The surface covered by this nanobody was mostly helical, with aromatic and aliphatic side chains lying beside a group of charged ones. It belonged to a DUF6455 domain-containing protein from Rhodobacterales. All structures and binding changes described here were computed by a predictive model, not measured.

Target sequence: MHSLGNPIKHFWLVQDMARSTGVDLAQARRDGRLSPEDWSAMVTRCRGCQWTEGCEHWLDANKQGADAEVPPGCANRAVFDRLRETV

Starting nanobody: QVQLQESGGGLVQAGGSLRLSCTYSGQISVGLVIGWFRQAPGKERETVATIAVLLGITQYADAVKGRFTISRDNAKDTVYLEMNSLKPEDTAVYYCASEKRIGRRSIWDNWGQGTQVTVSS

Computed backbone of the complex, before any changes:
């Protein structure tokens, strides 16, 4: 079993990715589109990601925007894509 | 701004236990992260344990793993640090703090007043 990444670091990486890609996690929670269990699972999935350094560089490059496409290397891409589909 | 107040410190013999409390109030976000820190005389303040309050995600310093437990009671807006198997080296002023993010960097600039823990040998 591989050790998982730092839990608090990845808690923030999930939020950083949400911000850069235009996903409002707090609003998704209020709207019932994201349960606490869903959010915890995103953090765990992120902790197992093999692309963490690339993710951090991508996030630094995209920290000023809020509408970037979710990078294909993100372990949570499917979840972020689902949450971004708000009309 | 989140306001923080520690309590529960005291004097205990080595091998004993204490539970510290950090009550928080004010502007509370779903992303609130609370940490326990400690500072012994003449040493730098160091991280003990942190918790993402909504989700209960925790992290511990290596020196306290297996002996300390951080937890929360969201009904009481309180974070706890249960300290077991205490050693004289655990003697310090213990602080709770909330984490603030500036860009992608963490800042710990919001602190409680501190509570003294003294472990006698």
């Amino acid at each position: 079993m591989h050790s998982l990444g730092n839990p608090i670091k990845h808690f923030w990486l999930v939020q950083d990715m949400a911000r850069s890609t235009g996903v409002d996690l707090a609003q998704a929670r209020r709207d019932g589109r994201l349960s606490p269990e869903d959010w915890s699972a995103m953090v765990t999935r992120c902790r197992g990601c093999q692309w963490t350094e690339g993710c951090e560089h991508w996030l630094d490059a995209n920290k000023q925007g809020a509408d970037a496409e979710v990078p294909p290397g993100c372990a949570n891409r499917a979840v972020f894509d689902r949450l971004r589909e708000t009309v | 701004q989140v306001q923080l107040q520690e309590s529960g410190g005291g004097l205990v013999q080595a091998g004993g236990s204490l539970r510290l409390s950090c009550t928080y109030s004010g502007q509370i976000s779903v992303g609130l992260v609370i940490g326990w820190f400690r500072q012994a005389p003449g040493k730098e303040r160091e991280t003990v344990a942190t918790i993402a309050v909504l989700l209960g995600i925790t992290q511990y310093a290596d020196a306290v793993k297996g002996r300390f437990t951080i937890s929360r009671d969201n009904a009481k807006d309180t974070v706890y640090l249960e300290m077991n198997s205490l050693k004289p080296e655990d003697t310090a002023v213990y602080y709770c703090a909330s984490e603030k993010r500036i860009g992608r960097r963490s800042i710990w600039d919001n602190w409680g007043q501190g509570t003294q823990v003294t472990v006698s040998s």

Residues are numbered sequentially along each chain, not by an antibody scheme. In the starting model, the binder's CDR1 and CDR2 loops lay over a largely nonpolar patch around target Phe11 and Trp39, while CDR3 reached from target Trp12 to Asp16 and Asp60. Each round made one or more substitutions in the parent, meaning the best binder design up to that point.

## Round 1: Position 57

Ile57 to Leu rearranged the branching of a CDR2 side chain that rested on target Pro7 and Val43. This variant was expected to bind on par with the parent, and it was not kept. Leucine preserved those contacts and also reached target Phe11, suggesting that the site could accommodate another nonpolar shape of the same size.

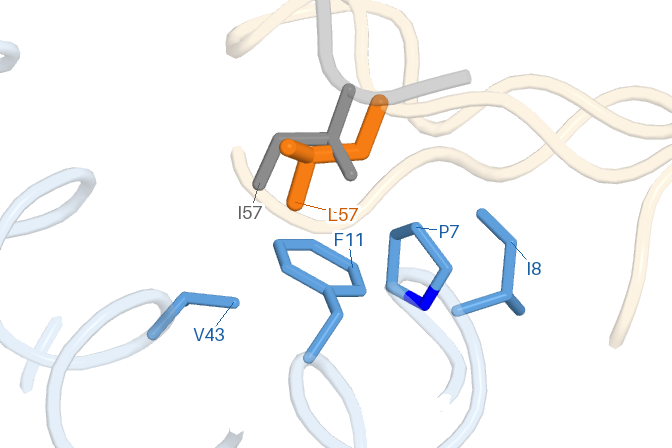
Ile57 to Leu near target Pro7, Phe11 and Val43, with the old side chain in gray, the new one in orange and target residues in blue. These views use one predicted model apiece and draw its polar contacts as dashes; the text follows the consensus of the predictions, so the two can differ.

## Round 2: Positions 33, 52 and 104

Val33 to Trp, Ala52 to Val and Arg104 to Phe came together. Val33 had touched target Phe11 and Trp12, and Ala52 target Phe11. Arg104 had lain against target Leu59 and formed salt bridges with Asp16 and Asp60. Predicted binding after these substitutions was sharply reduced, so the parent stayed.

Trp33 traded target Phe11 for Ile8, while Val52 remained on Phe11. Phe104 met target Asp16, Leu59 and Lys63 but could form no salt bridges. Lost charge pairing and the bulk of tryptophan were both plausible causes, which this round could not separate.

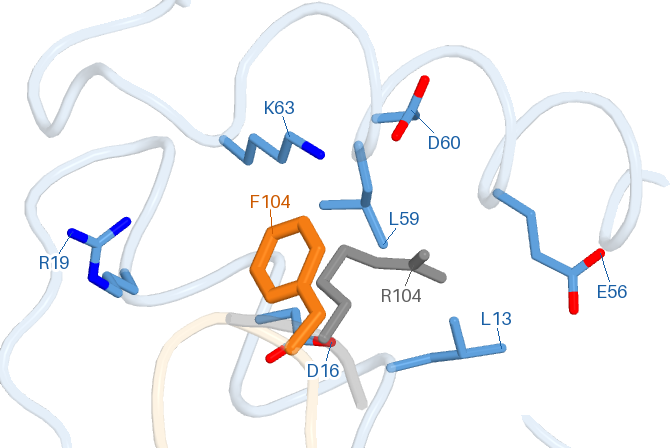
Arg104 to Phe among target Asp16, Leu59, Asp60 and Lys63.

## Round 3: Position 55

Leu55 to Asn changed a CDR2 residue nestled against target Phe11, Pro36 and Trp39. Carrying it, the nanobody was predicted to be a far weaker binder than the parent, and it was set aside. The variant could not be placed reliably on the target, so its contacts were unknown. Asparagine is near leucine in size, but its amide prefers water or hydrogen-bond partners and probably suited these nonpolar rings poorly.

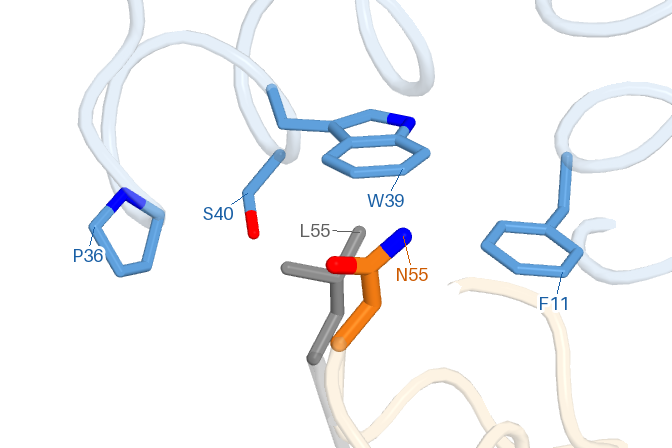
Leu55 to Asn, overlaid on the parent's pose, with target Phe11, Pro36, Trp39 and Ser40.

## Round 4: Position 57

Ile57 to Glu put an acid where isoleucine had touched target Pro7 and Val43. Had it been adopted, the model indicated, the target would have been held much more weakly. No trustworthy bound arrangement emerged. Since leucine had been tolerated, the likely problem was the cost of stripping water from a charge against a nonpolar surface.

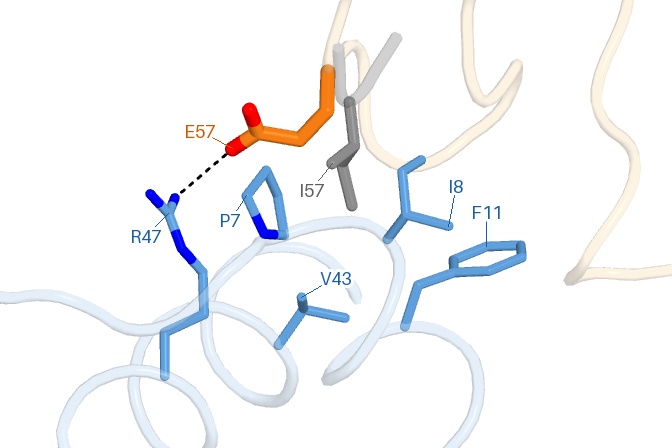
Ile57 to Glu beside target Pro7, Phe11, Val43 and Arg47.

## Round 5: Positions 54, 55 and 57

Leu54 to His, Leu55 to Asp and Ile57 to Leu all fell in CDR2. Leu54 had leaned on target Trp39, Leu55 on target Phe11, Pro36 and Trp39, and Ile57 on target Pro7 and Val43. Binding was expected to be far weaker than the parent's, and the set was dropped.

The variant's position on the target was uncertain. Leucine at 57 had been neutral alone, so suspicion fell on the polar replacements. Aspartate at 55 echoed round 3, although histidine at 54 could also have contributed.

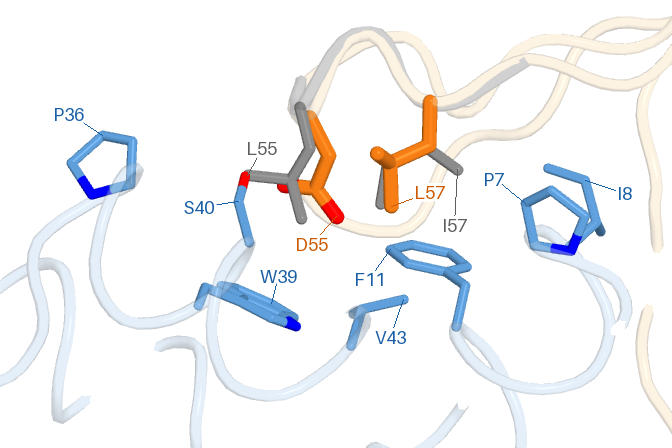
Ile57 to Leu and Leu55 to Asp, overlaid on the parent's pose, with target Pro7, Phe11, Pro36, Trp39 and Val43.

## Round 6: Position 34

Ile34 to Val shortened a CDR1 residue that had no consistent contact with the target. Modelled binding was essentially unchanged, and the parent was retained. Valine did not engage the target either, which probably explained why the small trim mattered so little.

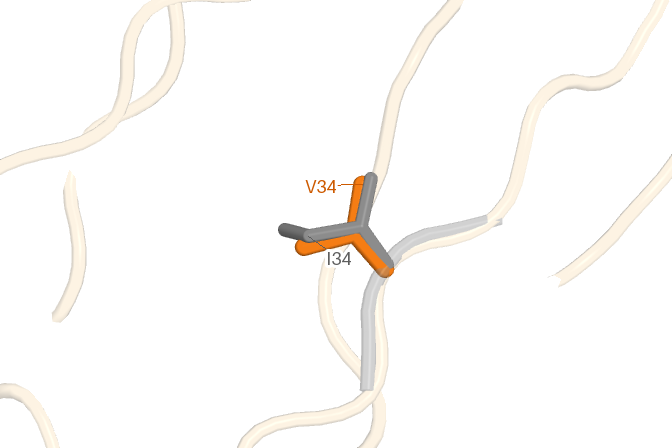
Ile34 to Val, with no target residue near enough to be drawn.

## Round 7: Positions 30, 55 and 103

This round combined Val30 to Leu, Leu55 to His and Gly103 to Glu. Val30 had touched target Ala26 and Trp39, Leu55 had sat on target Phe11, Pro36 and Trp39, and Gly103 had grazed target Asp16 and Arg19. With these substitutions, the nanobody was predicted to be a weaker binder than the parent, which remained in place.

Leu30 touched target Leu25 and Ala26 but not Trp39, and Glu103 reached target Gln64. His55 kept target Phe11 and Trp39 but exchanged Pro36 for Ser40 and Val43. Binder Leu54 also came off target Trp39, so looser packing around that ring may have contributed.

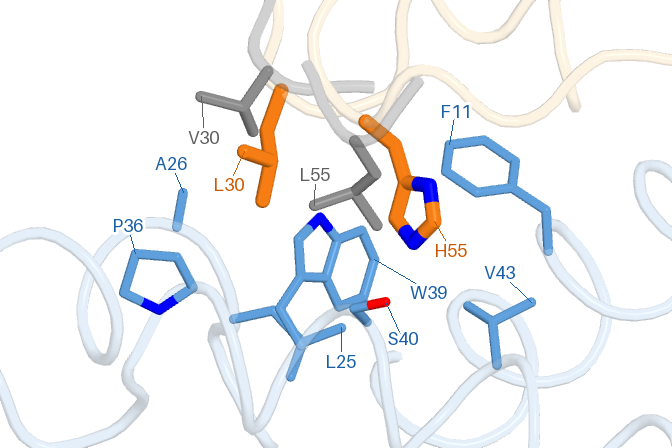
Leu55 to His and Val30 to Leu with target Phe11, Leu25, Ala26, Pro36 and Trp39.

## Round 8: Position 57

Ile57 to Phe enlarged the side chain lying on target Pro7 and Val43. With it, the target would be held about equally tightly, according to the prediction, so isoleucine stayed. The ring kept those partners and added target Ser40. Together with rounds 1 and 4, this suggested that nonpolar character mattered more here than exact shape.

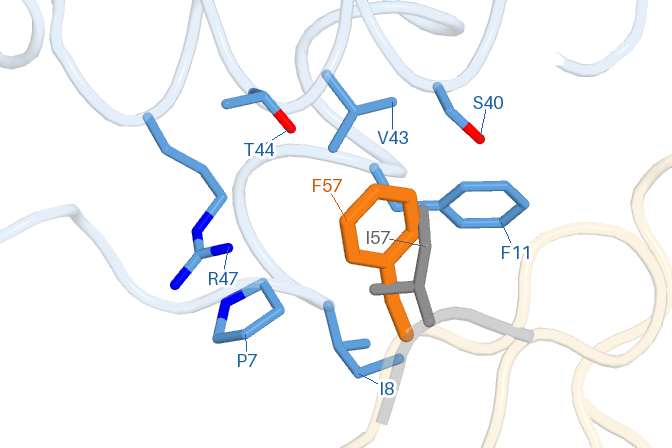
Ile57 to Phe near target Pro7, Phe11, Ser40 and Val43.

## Round 9: Positions 30, 103 and 104

Val30 to Phe was joined by Gly103 to Met and Arg104 to Asp. Val30 had contacted target Ala26 and Trp39, Gly103 had skimmed target Asp16 and Arg19, and Arg104 had paired with target Asp16 and Asp60. This variant was expected to bind far more weakly than the parent and was discarded.

Phe30 spread onto target Leu25 and Arg29, and Met103 met target Gln64. Asp104 found a salt bridge with target Lys63 but sat close to the like charge of Asp60. The charge reversal was a likely culprit, though binder Leu54 and Leu55 also lost touch with target Trp39 and Pro36, respectively.

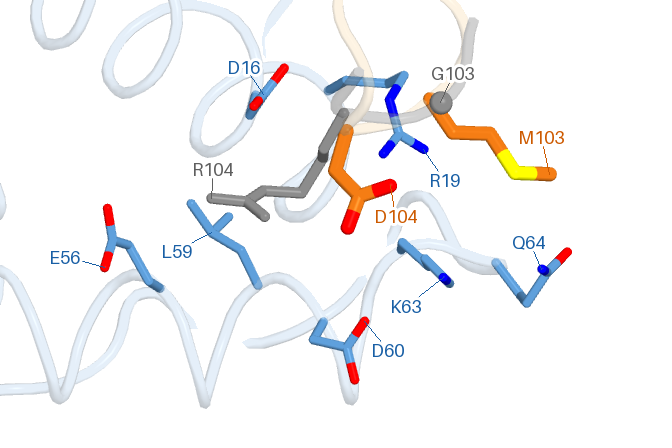
Arg104 to Asp and Gly103 to Met with target Asp16, Asp60, Lys63 and Gln64.

## Round 10: Position 55

Leu55 to Phe placed an aromatic ring where leucine had met target Phe11, Pro36 and Trp39. Computed binding was greatly reduced, and leucine was retained.

Phe55 still touched target Phe11 and Trp39 but lost Pro36, and binder Val30 and Leu54 came away from target Trp39. The larger ring seemed to disturb its neighbors. Unlike position 57, this site apparently required a particular shape as well as a nonpolar side chain.

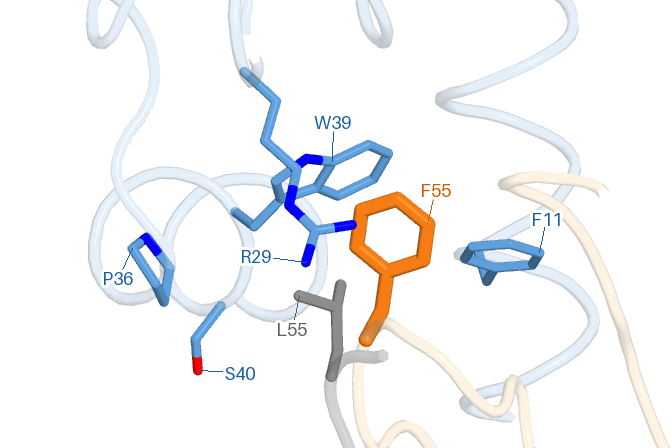
Leu55 to Phe among target Phe11, Arg29, Pro36 and Trp39.

## Round 11: Position 58

Thr58 to Asp added a charge at a CDR2 residue that only brushed target Pro7. Carrying it, the nanobody was predicted to bind much like the parent, and it was not taken forward. Aspartate stayed just as marginal to the interface. It could presumably remain in water, unlike an acid at neighboring position 57.

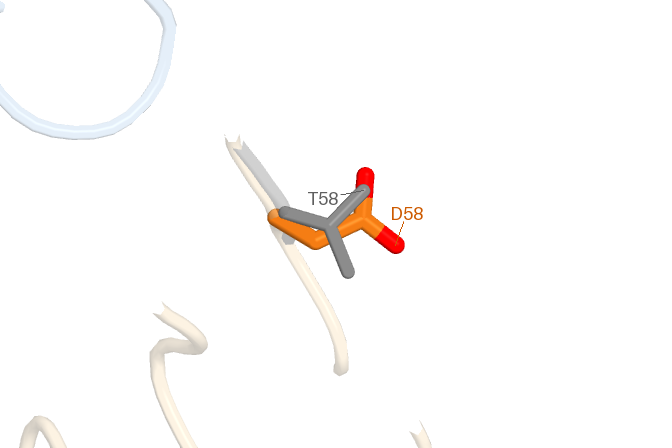
Thr58 to Asp, with no target residue within drawing range.

## Round 12: Positions 55, 58 and 106

Leu55 to Thr came with Thr58 to Glu and Ser106 to Thr. Leu55 had fitted against target Phe11, Pro36 and Trp39, whereas Thr58 and Ser106 had only glancing contact with target Pro7 and Trp12, respectively. Had this set been adopted, the predicted hold on the target would have been far weaker.

The model offered no dependable complex to inspect. Given the earlier results at position 55, replacing leucine with the smaller, more polar threonine was the leading explanation, although it was not tested alone.

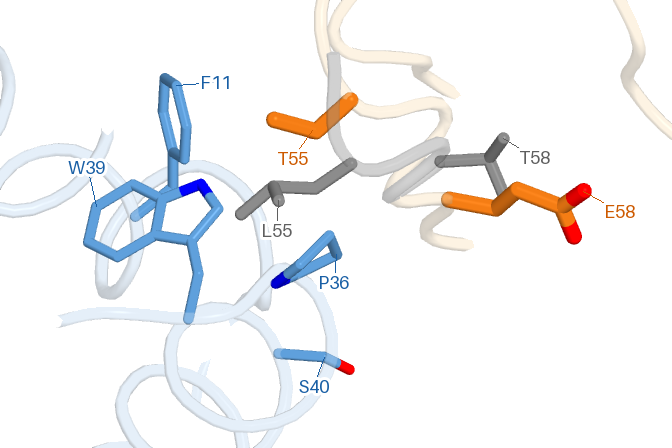
Leu55 to Thr and Thr58 to Glu with target Phe11, Pro36, Trp39 and Ser40.

## Round 13: Position 109

Asp109 to Ala removed a CDR3 charge that had no lasting contact with the target. Binding was expected to be stronger than the parent's, and this variant became the new parent. Alanine made no regular contact either, so the contacts did not explain the gain. An effect on loop shape or overall charge was possible.

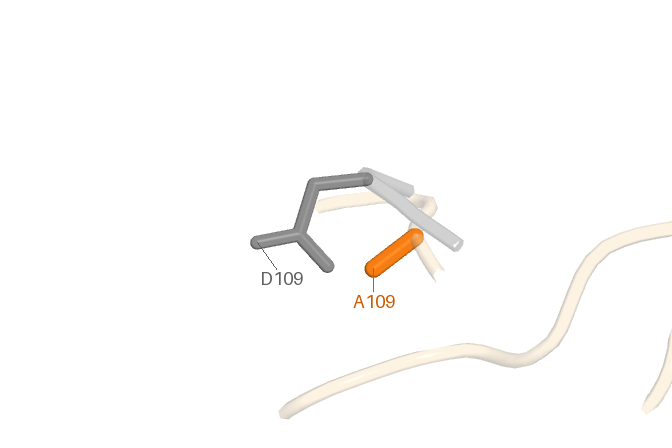
Asp109 to Ala, with no target residue close enough to appear.

## Round 14: Position 99

Glu99 to Gln neutralized a CDR3 residue that lay against target Trp12 and hydrogen-bonded to it. Predicted binding improved, and the substitution was carried forward with Ala109.

Glutamine kept the hydrogen bond but not the packing. Elsewhere, binder Thr50 gained contact with target Ile8, and binder Leu54 with target Arg29. An amide is cheaper to bury than a carboxylate, which may have favored it beside the tryptophan.

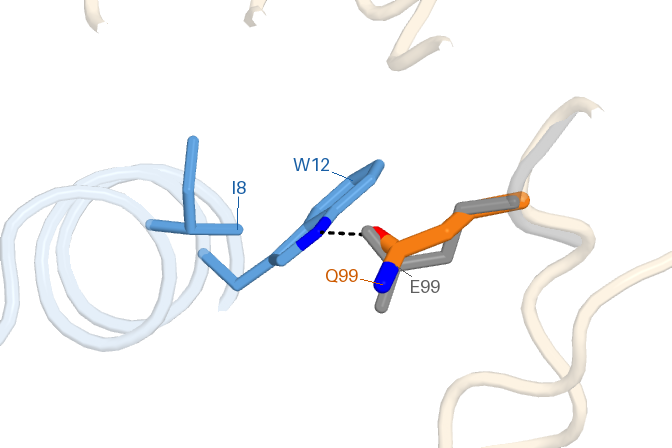
Glu99 to Gln beside target Ile8 and Trp12.

## Round 15: Positions 31, 52 and 107

Gly31 to Phe, Ala52 to Val and Ile107 to Leu were made together. Gly31 had scarcely reached target Phe11, Trp12 and Gln15, Ala52 had rested on target Phe11, and Ile107 had no regular target partner. With these substitutions, the nanobody was predicted to be a stronger binder than the parent and replaced it.

Phe31 settled against target Phe11, Trp12, Gln15, Ala26 and Trp39. Val52 stayed on target Phe11 and Leu107 remained unengaged, while binder Val30 lost target Trp39 and binder Leu54 lost target Arg29. The new ring plausibly filled space that glycine had left among the target's aromatics, but no variant isolated its effect.

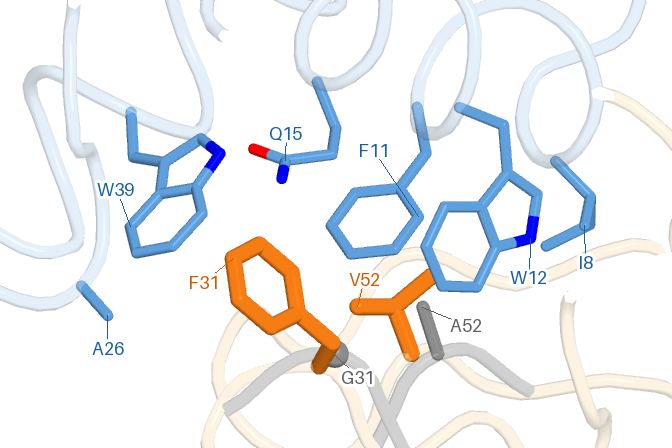
Gly31 to Phe and Ala52 to Val with target Phe11, Trp12, Gln15, Ala26 and Trp39.

## Round 16: Position 103

Gly103 to Met added a side chain where the parent lightly touched target Arg19. The prediction was that the target would be held about as tightly as before, so glycine stayed. Methionine lay along target Arg19 and Lys63, and further contacts appeared elsewhere, including binder Val30 with target Trp39. Packing against flexible, charged side chains may have offered too little to pay for ordering them.

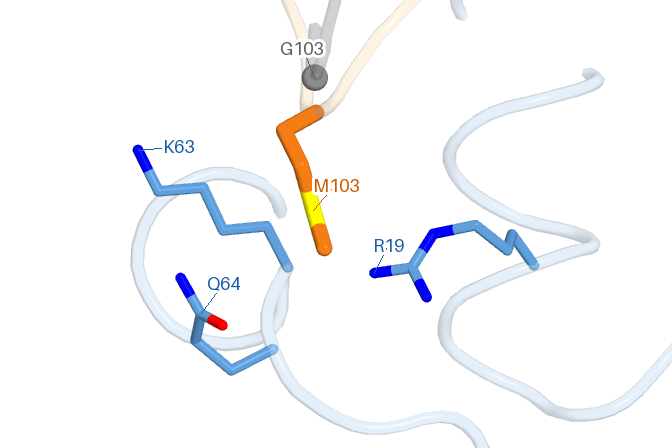
Gly103 to Met near target Arg19, Lys63 and Gln64.

## The resulting design

The best design came from round 15 and was predicted to bind far better than the starting nanobody, with a confidently modelled interface. It carried Gly31 to Phe, Ala52 to Val, Glu99 to Gln, Ile107 to Leu and Asp109 to Ala.

Final sequence: QVQLQESGGGLVQAGGSLRLSCTYSGQISVFLVIGWFRQAPGKERETVATIVVLLGITQYADAVKGRFTISRDNAKDTVYLEMNSLKPEDTAVYYCASQKRIGRRSLWANWGQGTQVTVSS

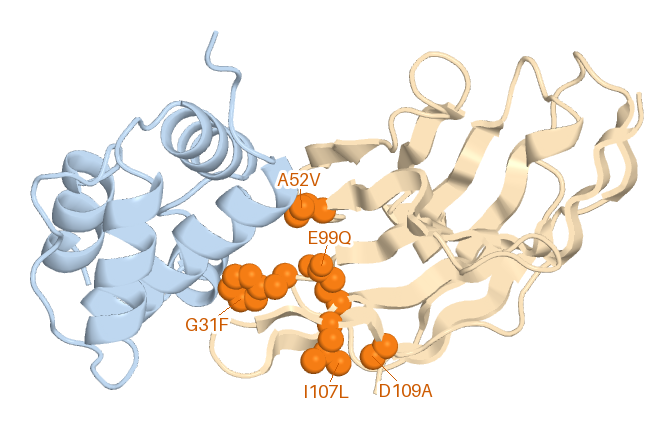
The whole final complex, with the target in pale blue, the binder in pale orange and side chains that differ from the start as orange spheres.

The predictions favored a binder with closely fitted nonpolar side chains around target Phe11, Trp12 and Trp39. Leucine was preferred at binder position 55 in every comparison, while position 57 accepted isoleucine, leucine or phenylalanine. Binder Val30, Val33 and Leu54 completed this patch, along with Phe31 and Val52, which were favored as part of a set. In CDR3, a neutral amide at 99 was preferred for hydrogen bonding to target Trp12, and alanine over aspartate at 109. The best design also kept Arg101, never varied, against target Asp16, and Arg104 bridging target Asp16 and Asp60.

The predictions argued against polar or bulkier residues at binder position 55, an acid at 57 and, on the evidence of combined substitutions only, giving up the positive charge at 104.